# Substitutions in a minibinder against a DUF2513 domain-containing protein

The target was a bacterial DUF2513 domain-containing protein.

Target sequence: MTTQQTNIERFNELTAKIFAALYASFPVRLALEGTDYGMDDTQTNDKGRTRFNNPEEAKFFLATVNWLLNAGYIDFTHLAGGFPGKAVLTAKGLEVLKAMPATLSPQESLGDLLVSGVKTGAKEALQKGVTYALSAGAAFAWQRITT

Starting binder sequence: SDEKVKYILDKVKEYIQEKKDNGEPLTLNDALDYLDKVIDKLGEDFSPAIQKYMLYGTLELYEKIAQ

Modelled complex:
Amino acid sequence: MTTQQTNIERFNELTAKIFAALYASFPVRLALEGTDYGMDDTQTNDKGRTRFNNPEEAKFFLATVNWLLNAGYIDFTHLAGGFPGKAVLTAKGLEVLKAMPATLSPQESLGDLLVSGVKTGAKEALQKGVTYALSAGAAFAWQRITT
Amino acid sequence: SDEKVKYILDKVKEYIQEKKDNGEPLTLNDALDYLDKVIDKLGEDFSPAIQKYMLYGTLELYEKIAQ
Repeated sequence: MTTQQTNIERFNELTAKIFAALYASFPVRLALEGTDYGMDDTQTNDKGRTRFNNPEEAKFFLATVNWLLNAGYIDFTHLAGGFPGKAVLTAKGLEVLKAMPATLSPQESLGDLLVSGVKTGAKEALQKGVTYALSAGAAFAWQRITT
Repeated sequence: SDEKVKYILDKVKEYIQEKKDNGEPLTLNDALDYLDKVIDKLGEDFSPAIQKYMLYGTLELYEKIAQ
């Protein structure tokens, strides 16, 4: 018997938390940390040094943040190799999260849906909300003629 | 300060790159132990948040260079 999430489900859940935090704080930049998103990923060892509890989860967090940067949803200087690394939504990220899609969030923005869903643990709403957000963001690359 | 964190991560980057260039094996724990040595030599007390930031910085350097 297994209870593992898929990587897409893990990515969507983590992305939902990142988007919710950055939407709530926009335009103020935030330092992103794995612990802030429901992972207790560090501890102090016997020598008084901070270490990863789960290096694979830390790797997944970094991969997620870097993907969101490269895909154009967030902007930051870098979590690693440069300090300080602080994130903010791009214009694309903000526009996607301001949308009010009738089938998901007819009374509120998608960003508000994600903020509420993170607070309440509404995992299905987070999965659907992120899927919609990333699909809508991908559509920005396809310029449409408005004549 | 930001300058000291950048210095530390630059030293970690040099260490990882040297190990790769020499064909010497390096684990993530080895890189983190070196991070600790650089911090110890500076004698600086960093907040837990900044220490965590340097952990993620070292992890990314290890993944990009040693992997």

All structures and outcomes below were predicted by computation, not measured.

## Trial 1

Binder helix 3 was changed from Y to E at position 56. Y56 had hydrogen-bonded to target D41 and packed against F52, A58, F61 and L62. The substitution was predicted to be strongly deleterious, and the starting design remained the baseline. No reliable binding mode emerged, probably because a carboxylate suited this hydrophobic pocket poorly.

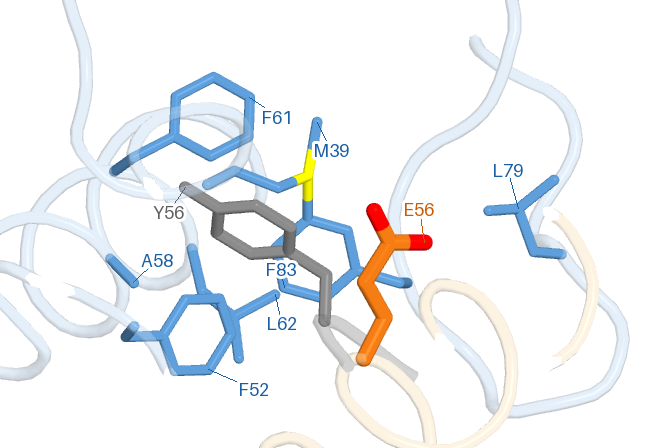
Y to E at position 56 near target F52, A58, F61 and L62, with the old side chain gray, the new one orange and target residues blue. These views use one predicted model apiece and draw its polar contacts as dashes; some don't hold up in repeat predictions, and the text doesn't count them.

## Trial 2

This trial combined D to E at position 30 (helix 2), which had no stable target contact, with Y to W at position 56, in the hydrophobic pocket. Predicted affinity increased, and both substitutions were kept. E30 also lacked stable contacts, whereas W56 met target M39, F52, A58, F61 and F83. The larger ring probably filled the pocket better despite losing the hydrogen bond, although it was not tested alone.

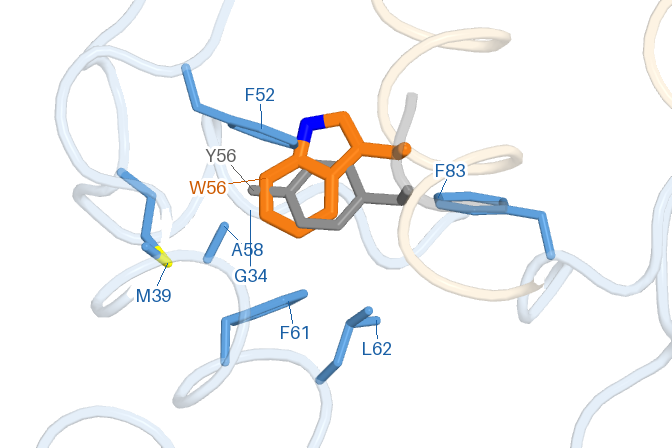
Y to W at position 56, among target M39, F52, A58, F61 and F83.

## Trial 3

Helix 3 received Y to F at position 53 and E to R at position 60. Y53 had contacted target L79 and F83 and hydrogen-bonded to the A80 backbone; E60 had contacted target L62, G82 and F83, bonding to the F83 backbone. The pair was expected to reduce affinity and was discarded. F53 lay against target L79, G82 and F83, while R60 retained only L62. Losing either backbone hydrogen bond may have contributed.

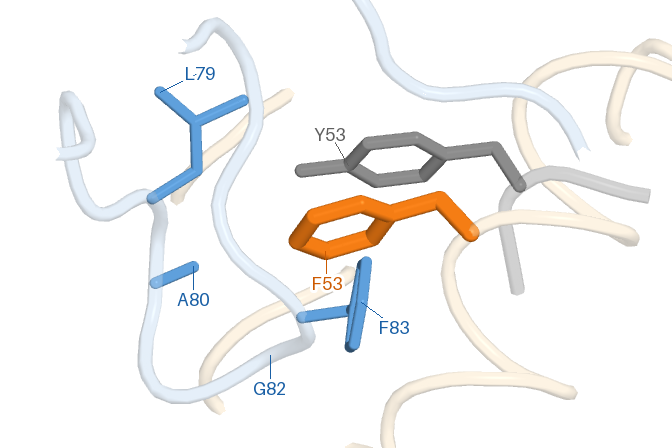
Y to F at position 53, beside target L79, A80, G82 and F83.

## Trial 4

The substitutions were D to S at position 36, D to Q at position 40 and L to H at position 61. On helix 2, D36 had formed salt bridges with target R49 and R51, and D40 with R49; binder L61 (helix 3) had no persistent contact. By the model, the variant was much less likely to bind, and the baseline stood. It could not be placed reliably, plausibly because both acids facing the arginines were gone.

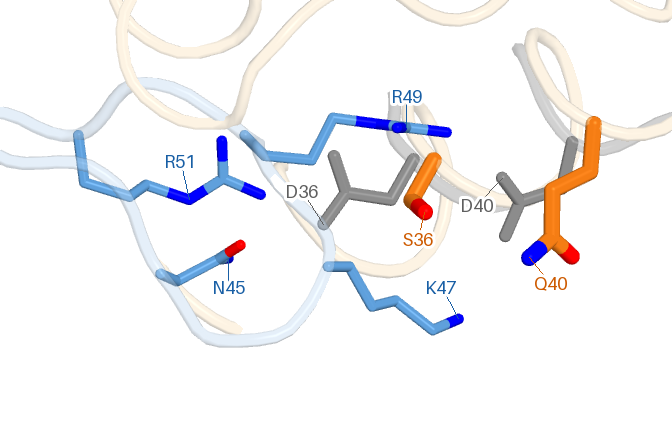
D to S at position 36 and D to Q at position 40, overlaid on the baseline pose near target R49 and R51.

## Trial 5

L to T at position 55 altered a helix 3 residue that rested on target T50, R51 and F52. The substitution was predicted to be neutral and was not kept. T55 still reached target T50 and F52, while binder E60 gained a hydrogen bond to target H78 and binder E63 met target L62. These gains may have offset the reduced packing.

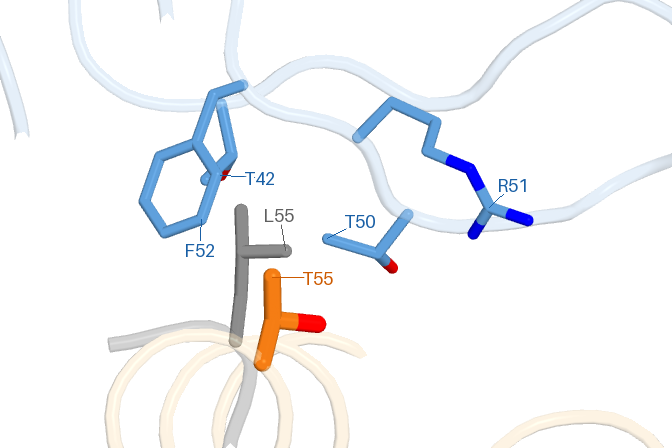
L to T at position 55, beside target T50, R51 and F52.

## Trial 6

This trial joined D to V at position 40, W to I at position 56 and E to L at position 60. D40 had paired with target R49, W56 had occupied the hydrophobic pocket, and E60 had touched target L62, G82 and F83. Predicted affinity decreased sharply, leaving the baseline unchanged. No dependable complex was modelled. An underfilled pocket was a plausible cause, inseparable here from the lost polar contacts.

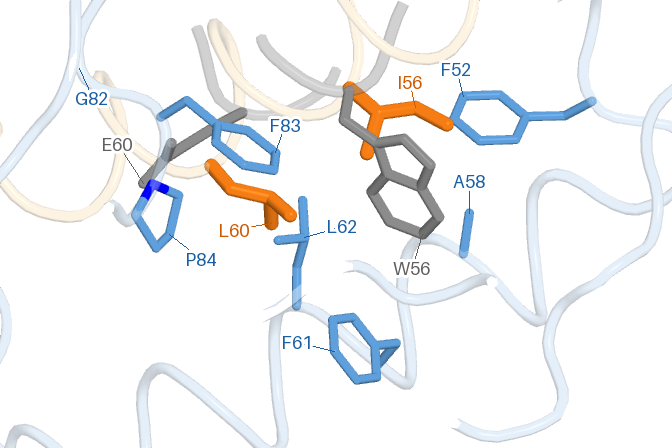
W to I at position 56 and E to L at position 60, overlaid on the baseline pose near target F52, F61, L62 and F83.

## Trial 7

D to E at position 36 lengthened the acid that bridged target R49 and R51. The substitution was expected to enhance affinity and entered the baseline. E36 still lay along R49 but formed a salt bridge only with R51. Binder L32 moved from target R51 to F52, and binder Q51 and E60 gained packing with target T50 and H78, respectively. The benefit may have come from this rearrangement, since the contacts of E36 did not explain it.

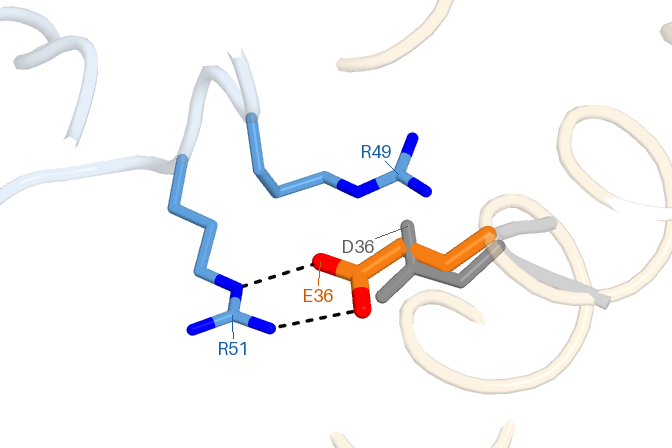
D to E at position 36 near target R49 and R51, with the earlier binder overlaid on the new pose.

## Trial 8

The variant carried E to F at position 36, D to P at position 40 and L to I at position 55. The acids had engaged target R51 and R49, and L55 had contacted target T50, R51 and F52. The combination was predicted to be highly deleterious and was dropped. No credible pose was found. Likely causes included the lost salt bridges and distortion of helix 2 by proline.

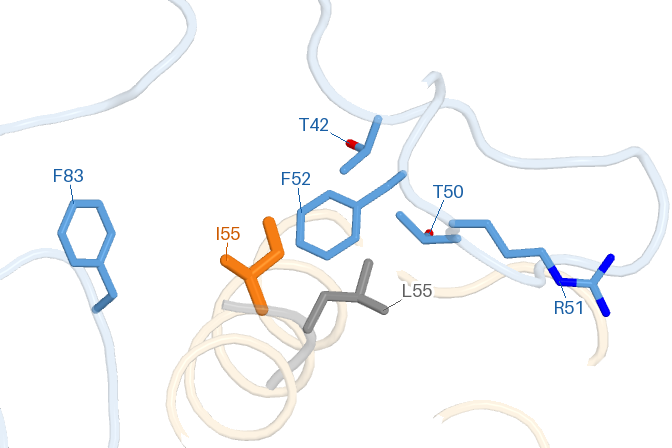
L to I at position 55, overlaid on the baseline pose near target T50, R51 and F52.

## Trial 9

L to I at position 28 (helix 2) accompanied D to E at position 40 and E to P at position 60. The old residues had contacted target P55, R49 and H78, respectively. Predicted affinity decreased greatly, and the baseline was retained. The binder's placement became uncertain. Proline, which lacks a backbone amide hydrogen, may have disrupted helix 3, although its effect was not isolated.

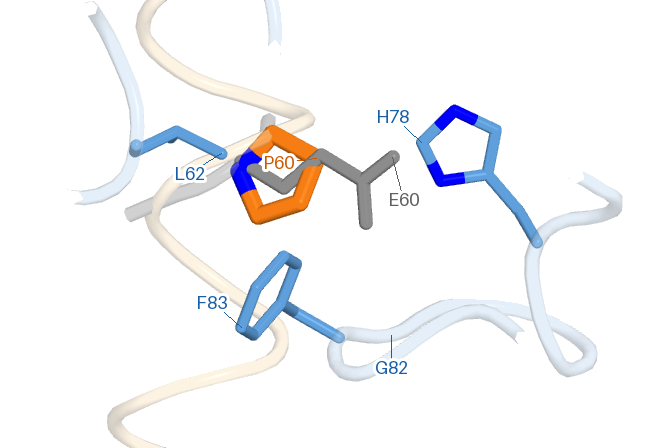
E to P at position 60, overlaid on the baseline pose near target L62, H78 and F83.

## Trial 10

The substitutions were E to L at position 36, D to T at position 40 and Q to W at position 51 (helix 3). The acids had paired with the target arginines, and Q51 had hydrogen-bonded to the backbone of target G48 and T50. The variant was less likely to bind, by the model, and was set aside. The binder shifted: L36 met target P55, W51 met target T42 and F52, and T40 had no stable partner. The new packing apparently did not replace the polar anchors.

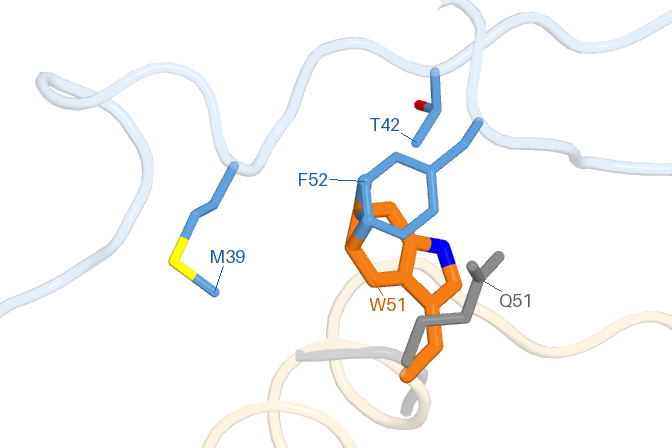
Q to W at position 51 near target M39, T42 and F52, with the earlier binder overlaid on the new pose.

## Trial 11

L to F at position 59 enlarged a helix 3 residue seated among target F52, A58, K59 and L62. The substitution was expected to reduce affinity markedly and was rejected. In a shifted pose, F59 touched target K59, L62 and A63, and binder W56 lost target A58. The ring was probably too bulky for the space leucine had occupied.

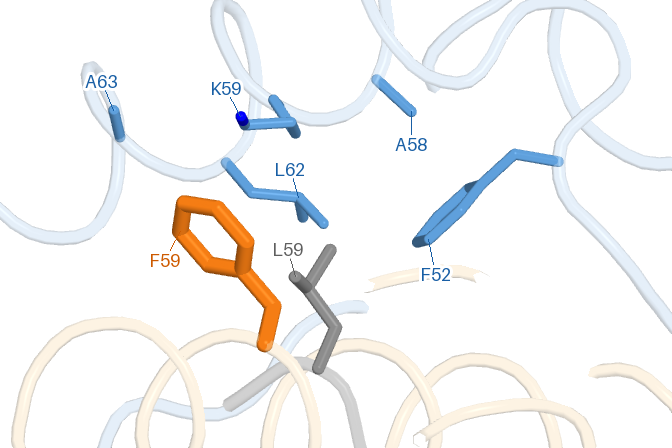
L to F at position 59, among target F52, A58, K59, L62 and A63.

## Trial 12

Helix 3 received E to W at position 60, L to I at position 61 and E to I at position 63. E60 had hydrogen-bonded to target H78, L61 had no stable partner, and E63 had rested on target K59 and L62. The set was predicted to be beneficial and became the baseline. W60 contacted target L62, N66, L69, F83 and P84 and hydrogen-bonded to the G82 backbone. I63 met target K59, L62 and N66, while I61 only grazed G81. Broader nonpolar coverage was the likely shared benefit.

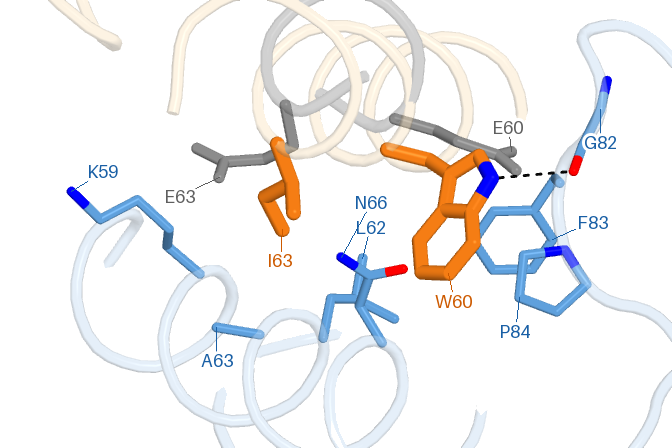
E to W at position 60 and E to I at position 63, near target K59, L62, N66 and F83.

## Trial 13

P to Q at position 48 changed a helix 3 residue that only brushed target T44 and T50. Predicted affinity decreased, so proline stayed. Q48 was equally peripheral, while binder W56 gained pocket contacts but lost a hydrogen bond to the target M39 backbone. The contacts did not clearly explain the result.

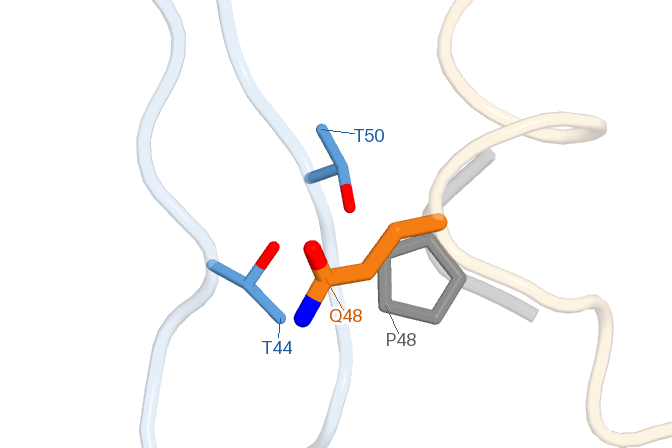
P to Q at position 48, beside target T44 and T50.

## Trial 14

This trial combined L to F at position 32 (helix 2) with Y to F at position 53 and G to A at position 57 (helix 3). L32 had touched target F52, Y53 had hydrogen-bonded to the target A80 backbone, and G57 had grazed target F83. The substitutions were expected to enhance affinity and were carried forward. F32 covered target R51 and F52, F53 met target L79, A80 and F83, and A57 made only marginal contact. Binder W56 regained target A58 and F61 and added L62. Fuller aromatic packing and alanine's helix propensity may both have helped.

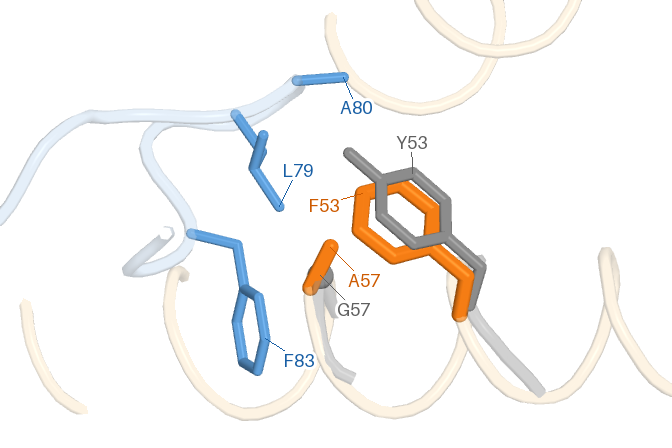
Y to F at position 53 and G to A at position 57, beside target L79, A80 and F83.

## Trial 15

L to M at position 28 was paired with E to D at position 36. L28 had contacted target P55 and K59, and E36 had lain along target R49 and bridged R51. Predicted affinity was essentially unchanged, and neither substitution was kept. M28 retained the same partners, and D36 bridged both arginines, but binder Q51 lost its contacts with target T50. These effects may have cancelled.

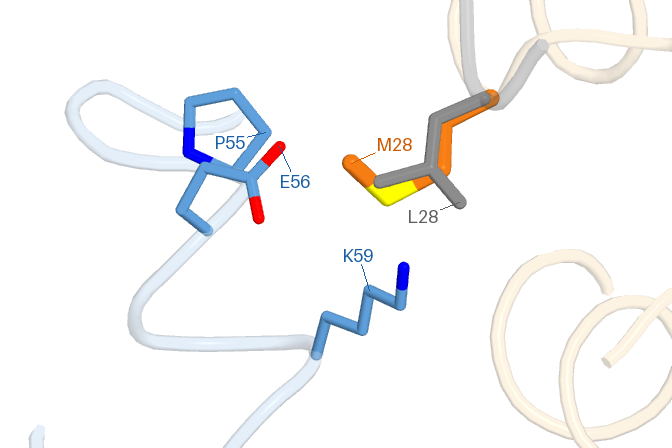
L to M at position 28, beside target P55, E56 and K59.

## Trial 16

E to Y at position 36 replaced the acid that contacted target R49 and R51. The substitution was predicted to be strongly deleterious and was not adopted. Y36 kept the R49 packing and hydrogen-bonded to the target T50 backbone, but the R51 salt bridge disappeared, as did packing between binder F32 and target R51. A neutral ring apparently could not stand in for the charge.

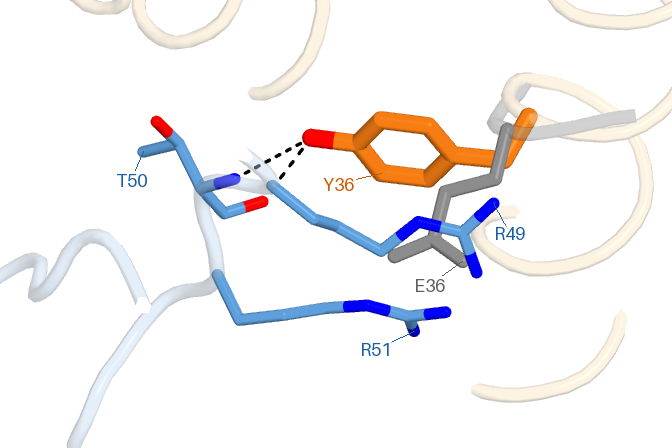
E to Y at position 36, near target R49, T50 and R51.

## Final design and target preferences

The best design came from trial 14, with predicted affinity far above that of the start. It accumulated the substitutions of trials 2, 7, 12 and 14.

Final binder sequence: SDEKVKYILDKVKEYIQEKKDNGEPLTLNEAFDYLEKVIDKLGEDFSPAIQKFMLWATLWIYIKIAQ

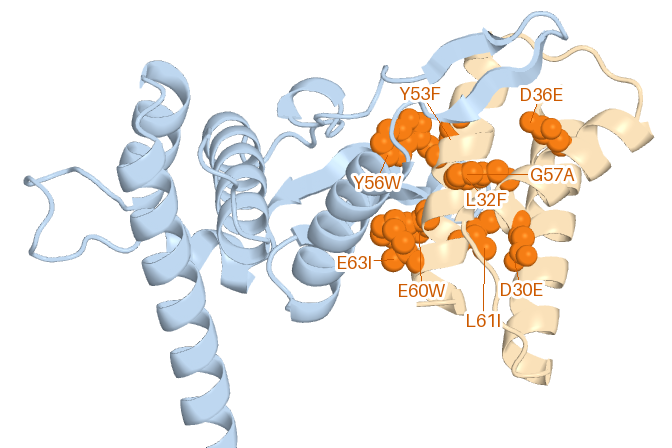
The final complex, with the target pale blue, the binder pale orange and side chains differing from the start as orange spheres.

The predictions favored a hydrophobic face on binder helix 3: tryptophan at position 56 in the pocket around target F52, F61 and F83, and leucine rather than phenylalanine at 59. Binder F53, W60 and I63, with F32 on helix 2, extended this face, although each was favored only in combination. Position 55 tolerated threonine.

Opposite target R49 and R51, the predictions favored acids at binder positions 36 and 40, with glutamate preferred at 36 when tested alone; position 40 was never changed in isolation. They also favored keeping binder P48 and, less certainly, Q51 with its hydrogen bonds to the target backbone. They disfavored an acid at position 56, and every variant that neutralized position 36 or 40 or put proline at 40 or 60.